# Side-chain recognition between a minibinder and a thioesterase-like protein

The target was a fluoroacetyl-CoA-specific thioesterase-like domain-containing protein from Eubacteriales, possibly a single domain of it: MEPGMTHTMSMTVEPQMTASSMKSGALAVFATPIMIAMMENVCMECVAPSLPEGQSTVGTLVNVTHEAPTPVGAEVRFSCTLREVDRRRLVFDVVAEDGMGVIGRGIHERFIVDSEKFEQKCRERGM

The starting design was a 70-residue minibinder: SNASSVSLAFVKNLFLSFYYRIEMRGGDKDFARSVVGSLEAYKAVFGAKSEENREAFEEDIEIIKRRYLS

The predicted pose of the binder on its target:
């Protein structure tokens, strides 16, 4: 795992992915929460193959802008670049683009965890 | 990308990421409520065509409610 690694994912905007359908806005355009989720997903997928078995990452920071609207039926591409590896802390540049250009960008941070141990901690209190 | 298999792995990872964020905020109930709202919205979108994803979101929502909002 080295700085400079990249990954890309795509999706087509479906009616249920709009701000109005998600009650996150009044407009029938691609919802910011979905853009953010896919930005996290592309970063997770970027580094997953480089992790030892039993490790994964958790998202710790999302600092992005949603800069342009995208209609239902358009394709959105999500790209990341691993900018920094600092022990278990990972820093990514993230970009989302449609056919008209960049629709969102910013920084995402993830933290490497032991998946099984971390899941156990999630379940111990009240399970 | 392979949306179906990646989508379930992402759904599980998204829960762990939200759990981590709630814990970093000291188990704040208002933040935990906002996480439930987000997971409900994500269930409606990412669970629409995948029973497996929908069930995973439902389980995740119940865990958060029980742990932080009971």
């Amino acid at each position: 795992m080295e700085p400079g690694m990249t990954h890309t994912m795509s999706m087509t905007v479906e009616p249920q992915m709009t701000a109005s359908s998600m009650k996150s806005g009044a407009l029938a355009v691609f919802a910011t929460p979905i853009m953010i989720a896919m930005m996290e997903n592309v970063c997770m997928e970027c580094v997953a193959p480089s992790l030892p078995e039993g490790q994964s990452t958790v998202g710790t920071l999302v600092n992005v802008t949603h800069e342009a609207p995208t209609p239902v039926g358009a394709e959105v591409r999500f790209s990341c670049t691993l900018r920094e590896v600092d022990r278990r802390r990972l820093v990514f540049d993230v970009v989302a683009e449609d056919g008209m250009g960049v629709i969102g960008r910013g920084i995402h941070e993830r933290f490497i965890v032991d998946s099984e141990k971390f899941e156990q901690k999630c379940r111990e209190r009240g399970m | 990308s392979n949306a179906s298999s990646v989508s379930l792995a992402f759904v599980k990872n998204l829960f762990l990421s939200f759990y981590y964020r709630i814990e970093m905020r000291g188990g704040d109930k208002d933040f935990a409520r906002s996480v439930v709202g987000s997971l409900e919205a994500y269930k409606a979108v990412f669970g629409a065509k995948s029973e497996e994803n929908r069930e995973a979101f439902e389980e995740d929502i119940e865990i958060i409610k029980r742990r932080y909002l009971s």

The binder's first helix lay across target helix residues E40, N41 and M44, the strand from T57 to T60, and a helical surface around F118 and C122. Its second helix covered the target's nonpolar patch at P33, I34 and A37, and its third approached the target's C-terminal end.

None of these binders was made or assayed; all structures and outcomes were computed. Each design was derived from, and compared with, the best so far, called the working design.

## Y19K

Lysine replaced the binder's first-helix Y19, which rested against target F118 and C122. The predicted call was reduced binding. K19 kept only C122, against which binder R67 no longer packed. A flexible, charged chain probably covered this surface less well than a ring.

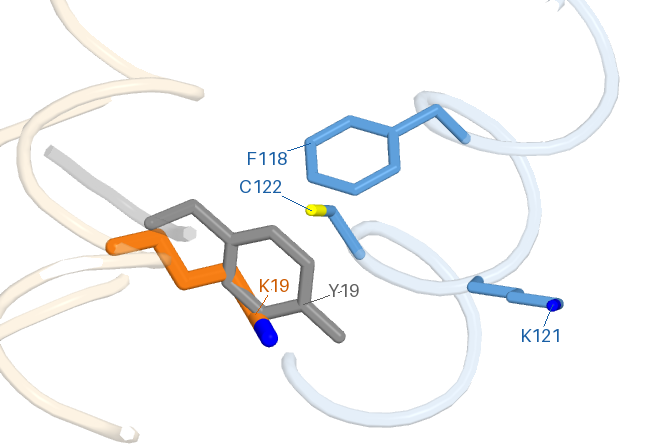
Y19K beside target F118, K121 and C122, with the old side chain gray, the new one orange and target residues blue. Here and below, any dashes link polar atoms that lie close in one sampled model; the text counts only contacts that most of the models share.

## Y42F

The binder's second-helix Y42, which lay on target P33, I34 and A37 and hydrogen-bonded to the P33 backbone, became phenylalanine. Put simply, this binder was predicted to stick far less tightly. F42 retained the packing and reached target M22, but the hydrogen bond vanished, and binder S17 and F46 left target V58 and A37, respectively. A bulky ring may have needed its polar anchor to sit well here.

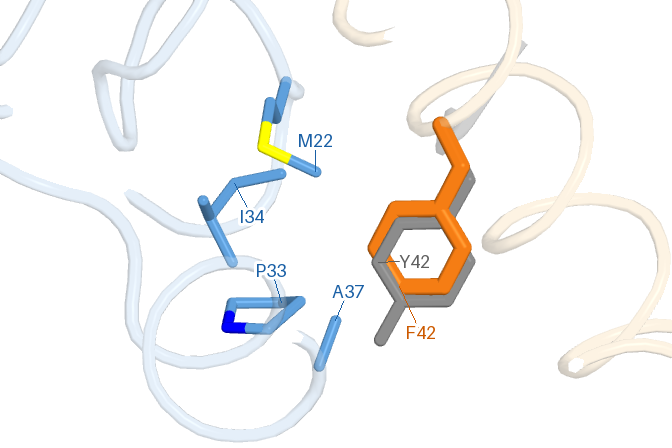
Y42F with target M22, P33, I34 and A37.

## Y19R

Arginine took the place of binder Y19 against target F118 and C122. Modelled association was disfavored relative to the working design. R19 only grazed target E119, and binder S17 and R67 lost packing. As with lysine, positive charge may have been unwelcome near target K121.

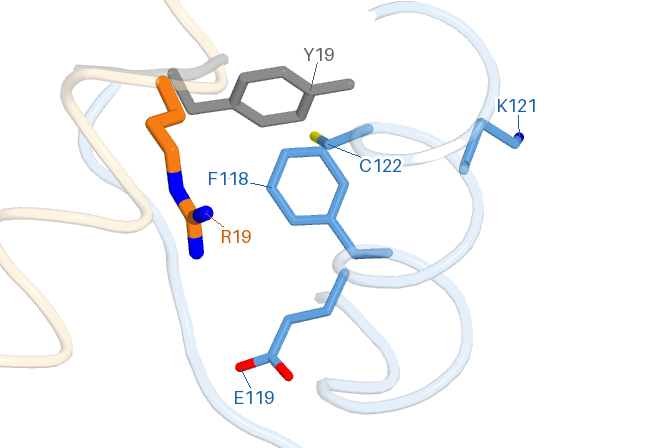
Y19R with target F118, E119, K121 and C122.

## Y42K

Binder Y42, anchored on the target's P33 patch, became lysine. In the predicted comparison, a large advantage went to the working design. K42 could not be placed reliably, so no contacts explained the loss, although burying a charge on nonpolar surface is generally costly.

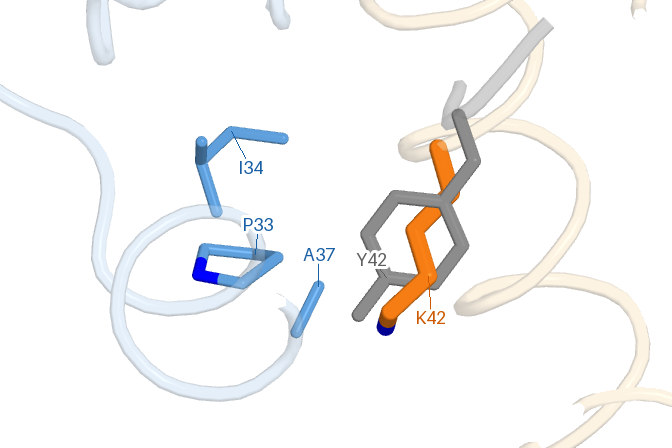
Y42K with target P33, I34 and A37.

## R67V

Valine replaced the binder's third-helix R67, which hydrogen-bonded to the backbone of target K121 and C122 and lay near R125. The predicted call was essentially unchanged binding. V67 met target R125 and G126, while binder R66 gained a hydrogen bond to the G126 backbone. These contacts and reduced charge repulsion may have offset the lost bonds.

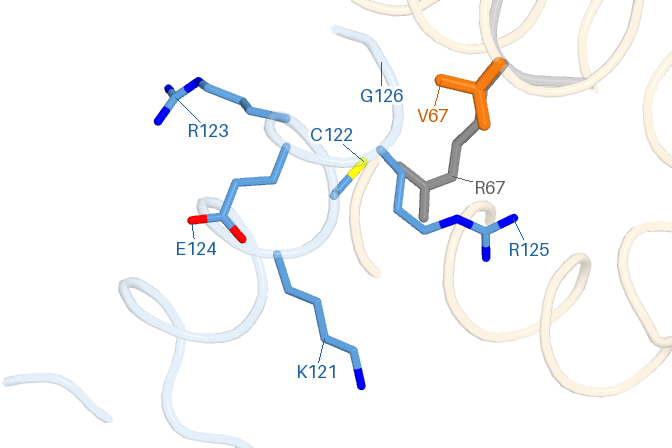
R67V with the target segment from K121 to G126.

## Y42I

Isoleucine replaced binder Y42, removing the ring from target P33, I34 and A37 along with its hydrogen bond. In short, the binder was predicted to hold more tightly, and it became the working design.

I42 sat on target I34 and A37. Binder A41 gained target M22 and binder R21 gained T60, although binder S17, Y19 and F46 gave up some packing. A compact, branched side chain apparently let the helices settle differently, making the hydrogen bond dispensable.

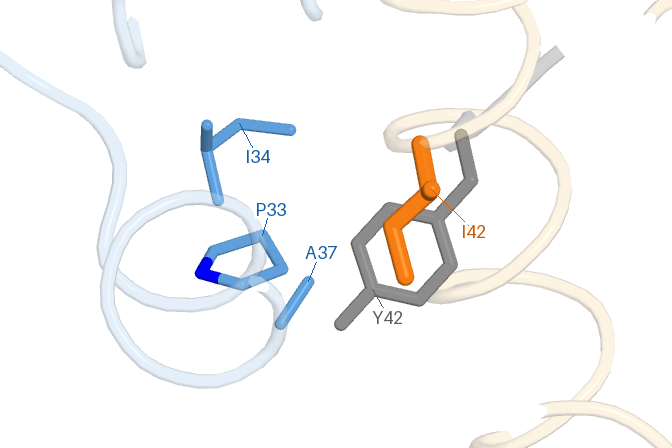
Y42I with target P33, I34 and A37.

## L16W

The binder's first-helix L16, which touched target F118, E119 and C122, became tryptophan. Computed association was on par with the working design, so leucine stayed. W16 kept those partners and hydrogen-bonded to E119, while binder R67 left target R125. The extra bulk seemed tolerated without net benefit.

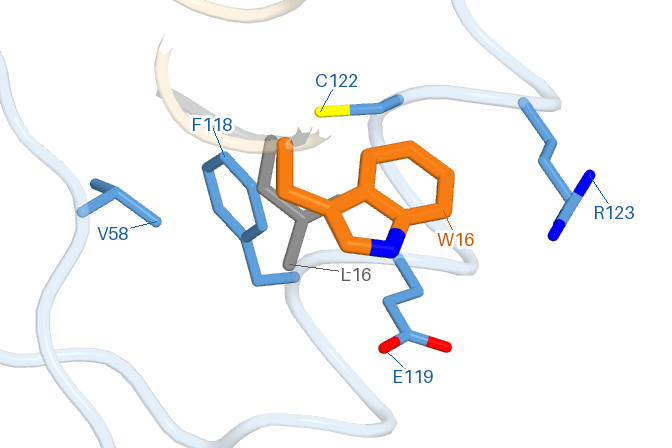
L16W with target F118, E119 and C122.

## R21N

Asparagine replaced the binder's first-helix R21, which formed a salt bridge with target E40, hydrogen-bonded to the G59 backbone and lay along G59 and T60. The predicted advantage went heavily to the working design. N21 kept only the backbone bond, probably being too short to span strand and helix, and lacking a charge to pair with E40.

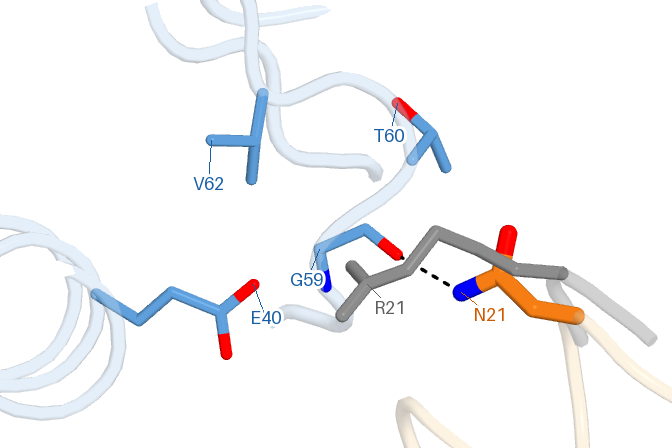
R21N with target E40, G59 and T60.

## F10V

The binder's first-helix F10, seated among target A37, E40, N41 and M44, became valine. The prediction was sharply reduced binding. No dependable placement emerged for V10; presumably it was too small to cover the helical face as the ring had.

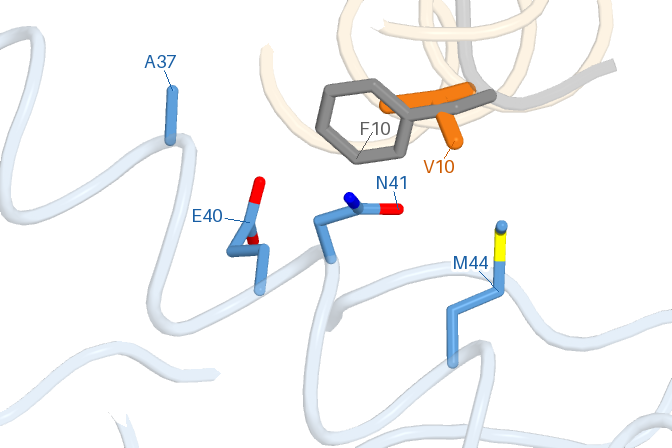
F10V with target A37, E40, N41 and M44.

## L14E

Glutamate replaced the binder's first-helix L14, which only brushed target E40. Put simply, the binder was expected to stick much less tightly. E14 brought negative charge beside E40, binder N13 lost its hydrogen bond to target R110, and binder E23 lost its salt bridge to target R125. Repulsion at a marginal position plausibly disturbed the wider interface.

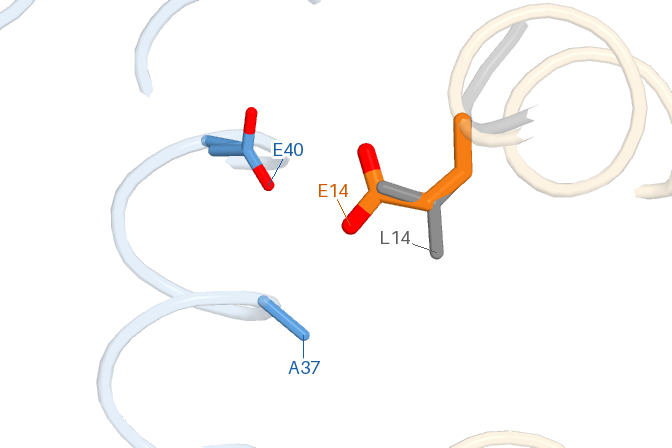
L14E with target A37 and E40.

## L16M

Binder L16, against target F118, E119 and C122, became methionine. Predicted association was favored over the working design, and M16 was carried forward. Its partners were unchanged, so the contacts did not explain the gain. An unbranched, flexible chain may have fitted the same surface more closely.

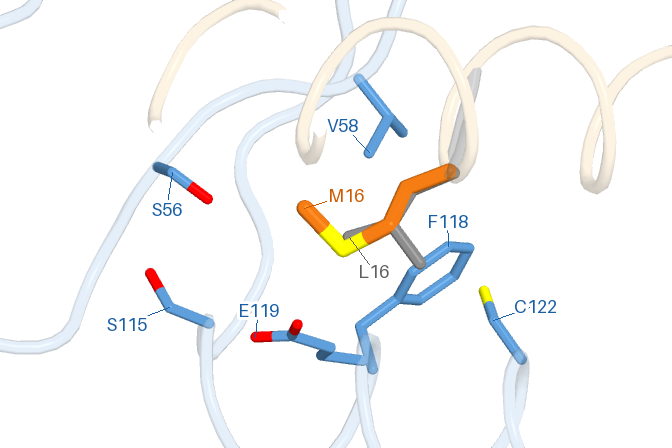
L16M with target F118, E119 and C122.

## R21Q

Glutamine replaced binder R21, the link between target E40 and the strand at G59 and T60. The working design held a large predicted advantage. Q21 preserved the G59 hydrogen bond and T60 packing but not the salt bridge. Together with R21N, this pointed to the charge pair as the important loss.

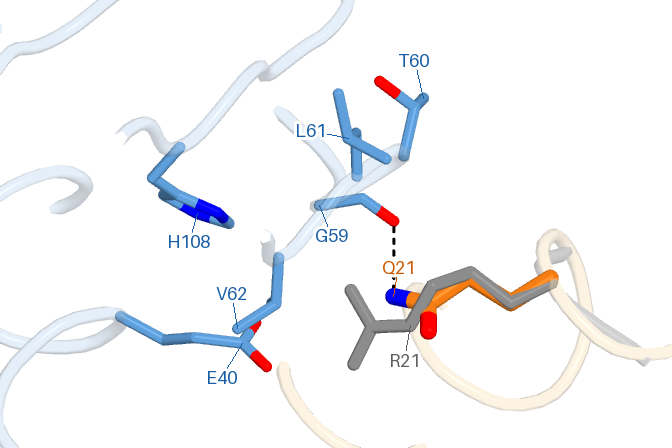
R21Q with target E40, G59 and T60.

## E59I and R67K

In the binder's third helix, E59, which skimmed target R123, became isoleucine, and R67, bonded to the target C122 backbone, became lysine. The predicted call was no appreciable change, and neither was kept. I59 remained peripheral, while K67 traded the bond for contact with target M127, again suggesting latitude at this position.

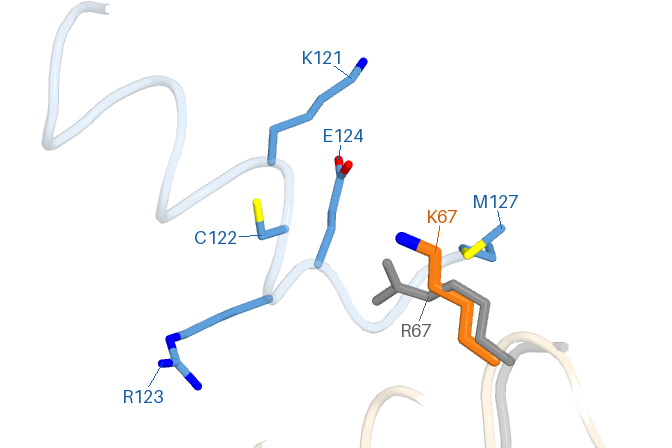
R67K with target K121, C122, E124 and M127.

## Y20E and R21Y

Binder Y20, lying on target T60 and F118, became glutamate, while its neighbor R21, paired with target E40, became tyrosine. In brief, the binder was predicted to hold far more weakly. E20 formed a salt bridge with target K121. Y21 hydrogen-bonded to target E40 and lay along the strand, but lacked arginine's charge pair and G59 backbone bond. Those losses were a plausible cause, though the two substitutions could not be separated.

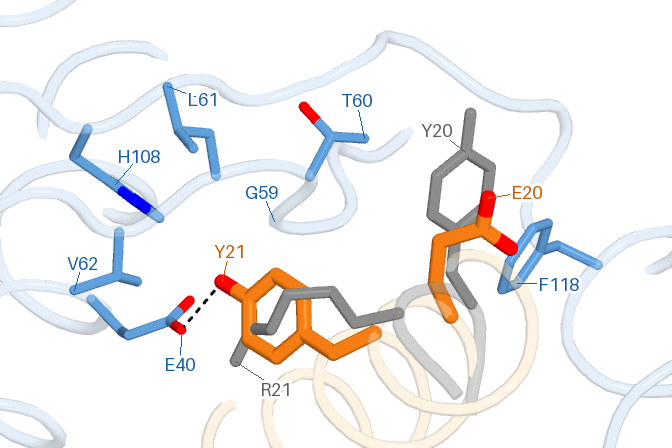
Y20E and R21Y with target E40, G59, T60, V62 and F118.

## A3V and S38D

Valine replaced A3 in the binder's N-terminal loop, loosely adjoining target S10, M11 and T12, and aspartate replaced second-helix S38, at the edge of target P33. Modelled association was favored over the working design, and both were retained.

V3 made a backbone-to-backbone hydrogen bond with target S10, binder S1 also bonded to S10, and binder N2 met target M11. D38 settled against target P33 as binder A41 left it. Pairing along the target strand may have extended the interface, but neither substitution was examined alone.

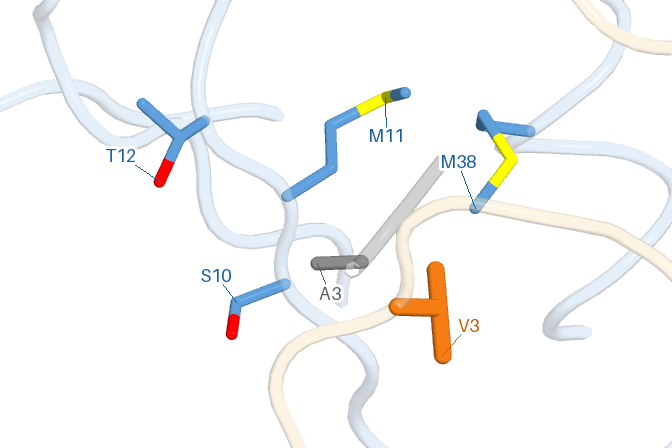
A3V with target S10, M11 and T12.

## E59N

Binder E59, in glancing contact with target R123, became asparagine. The predicted comparison was a tie, and glutamate stayed. N59 had no persistent partner, consistent with a position that contributed little.

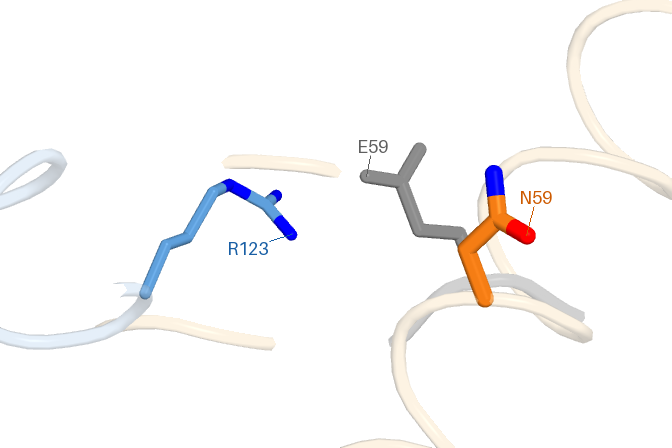
E59N with target R123.

## Y20T

Threonine replaced binder Y20 on target T60 and F118. The computed call was about the same binding, leaving the working design unchanged. T20 touched the target only lightly, but binder M24 gained contact with T60, perhaps compensating for the missing ring.

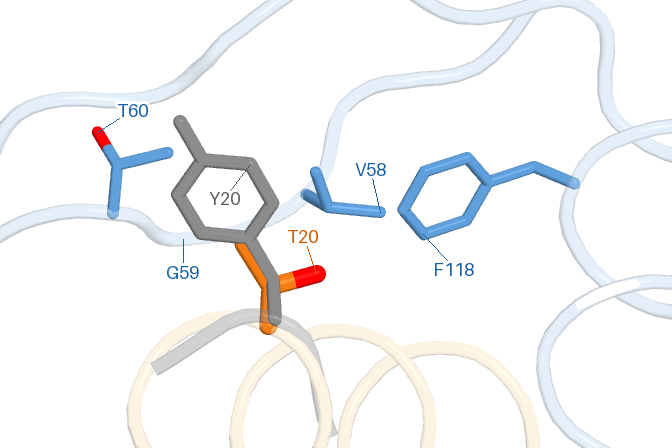
Y20T with target V58, G59, T60 and F118.

## I42V

Binder I42, on target I34 and A37, was shortened to valine. Put simply, the binder was predicted to stick much as before, and isoleucine remained. V42 made lighter contact, while binder A41 regained target P33. Either compact, branched side chain seemed to suit the patch.

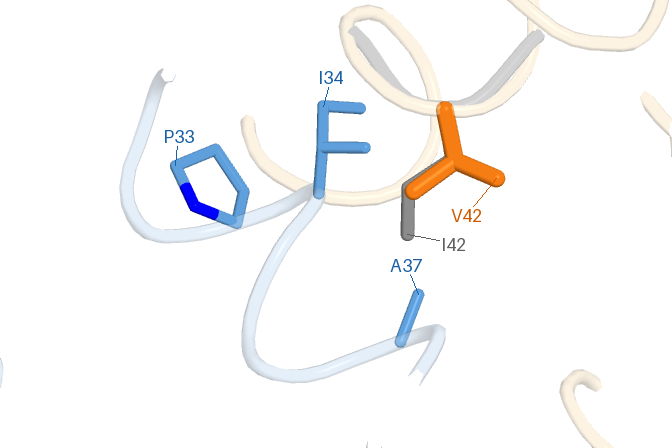
I42V with target P33, I34 and A37.

## K12G and L14F

In the binder's first helix, K12, just reaching target E119 and R123, became glycine, and L14, grazing target E40, became phenylalanine. Predicted association was strongly disfavored relative to the working design. G12 had no lasting contact and F14 pressed against target A37 and E40, while binder S1 and N2 lost contacts with the target strand. Glycine may have destabilized the helix, or the ring may have crowded the interface; the pair left this unresolved.

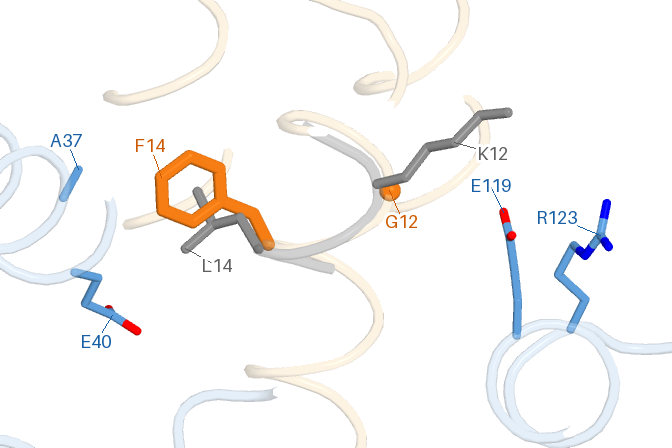
K12G and L14F with target A37, E40, E119 and R123.

## A3V, L16M, S38D and Y42I together

The best design overall carried these four substitutions and was predicted to bind far better than the start: SNVSSVSLAFVKNLFMSFYYRIEMRGGDKDFARSVVGDLEAIKAVFGAKSEENREAFEEDIEIIKRRYLS

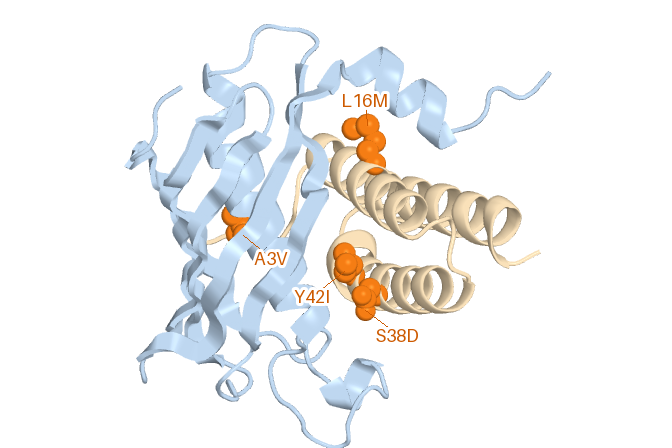
The final complex, with the target pale blue, the binder pale orange and side chains differing from the start as orange spheres.

## What the predictions favored

On the binder's first helix, the predictions favored a large nonpolar side chain, phenylalanine, at position 10, and arginine at 21 to join target E40 to the G59 backbone. Methionine was preferred at 16, against target F118, E119 and C122, and tyrosine over a positive residue at 19. Binder N13 and S17 also hydrogen-bonded to the target strand, but were never varied.

On the second helix, they favored isoleucine or valine at 42, over target I34 and A37. Binder V3 and D38 were favored as a pair, with the N-terminus bonded to target S10. Binder positions 20, 59 and 67 tolerated some change.

The changes to avoid, by these predictions, were shrinking binder F10 to valine, neutralizing R21, placing phenylalanine or lysine at 42, combining G12 with F14, and setting a negative charge at 14 beside target E40.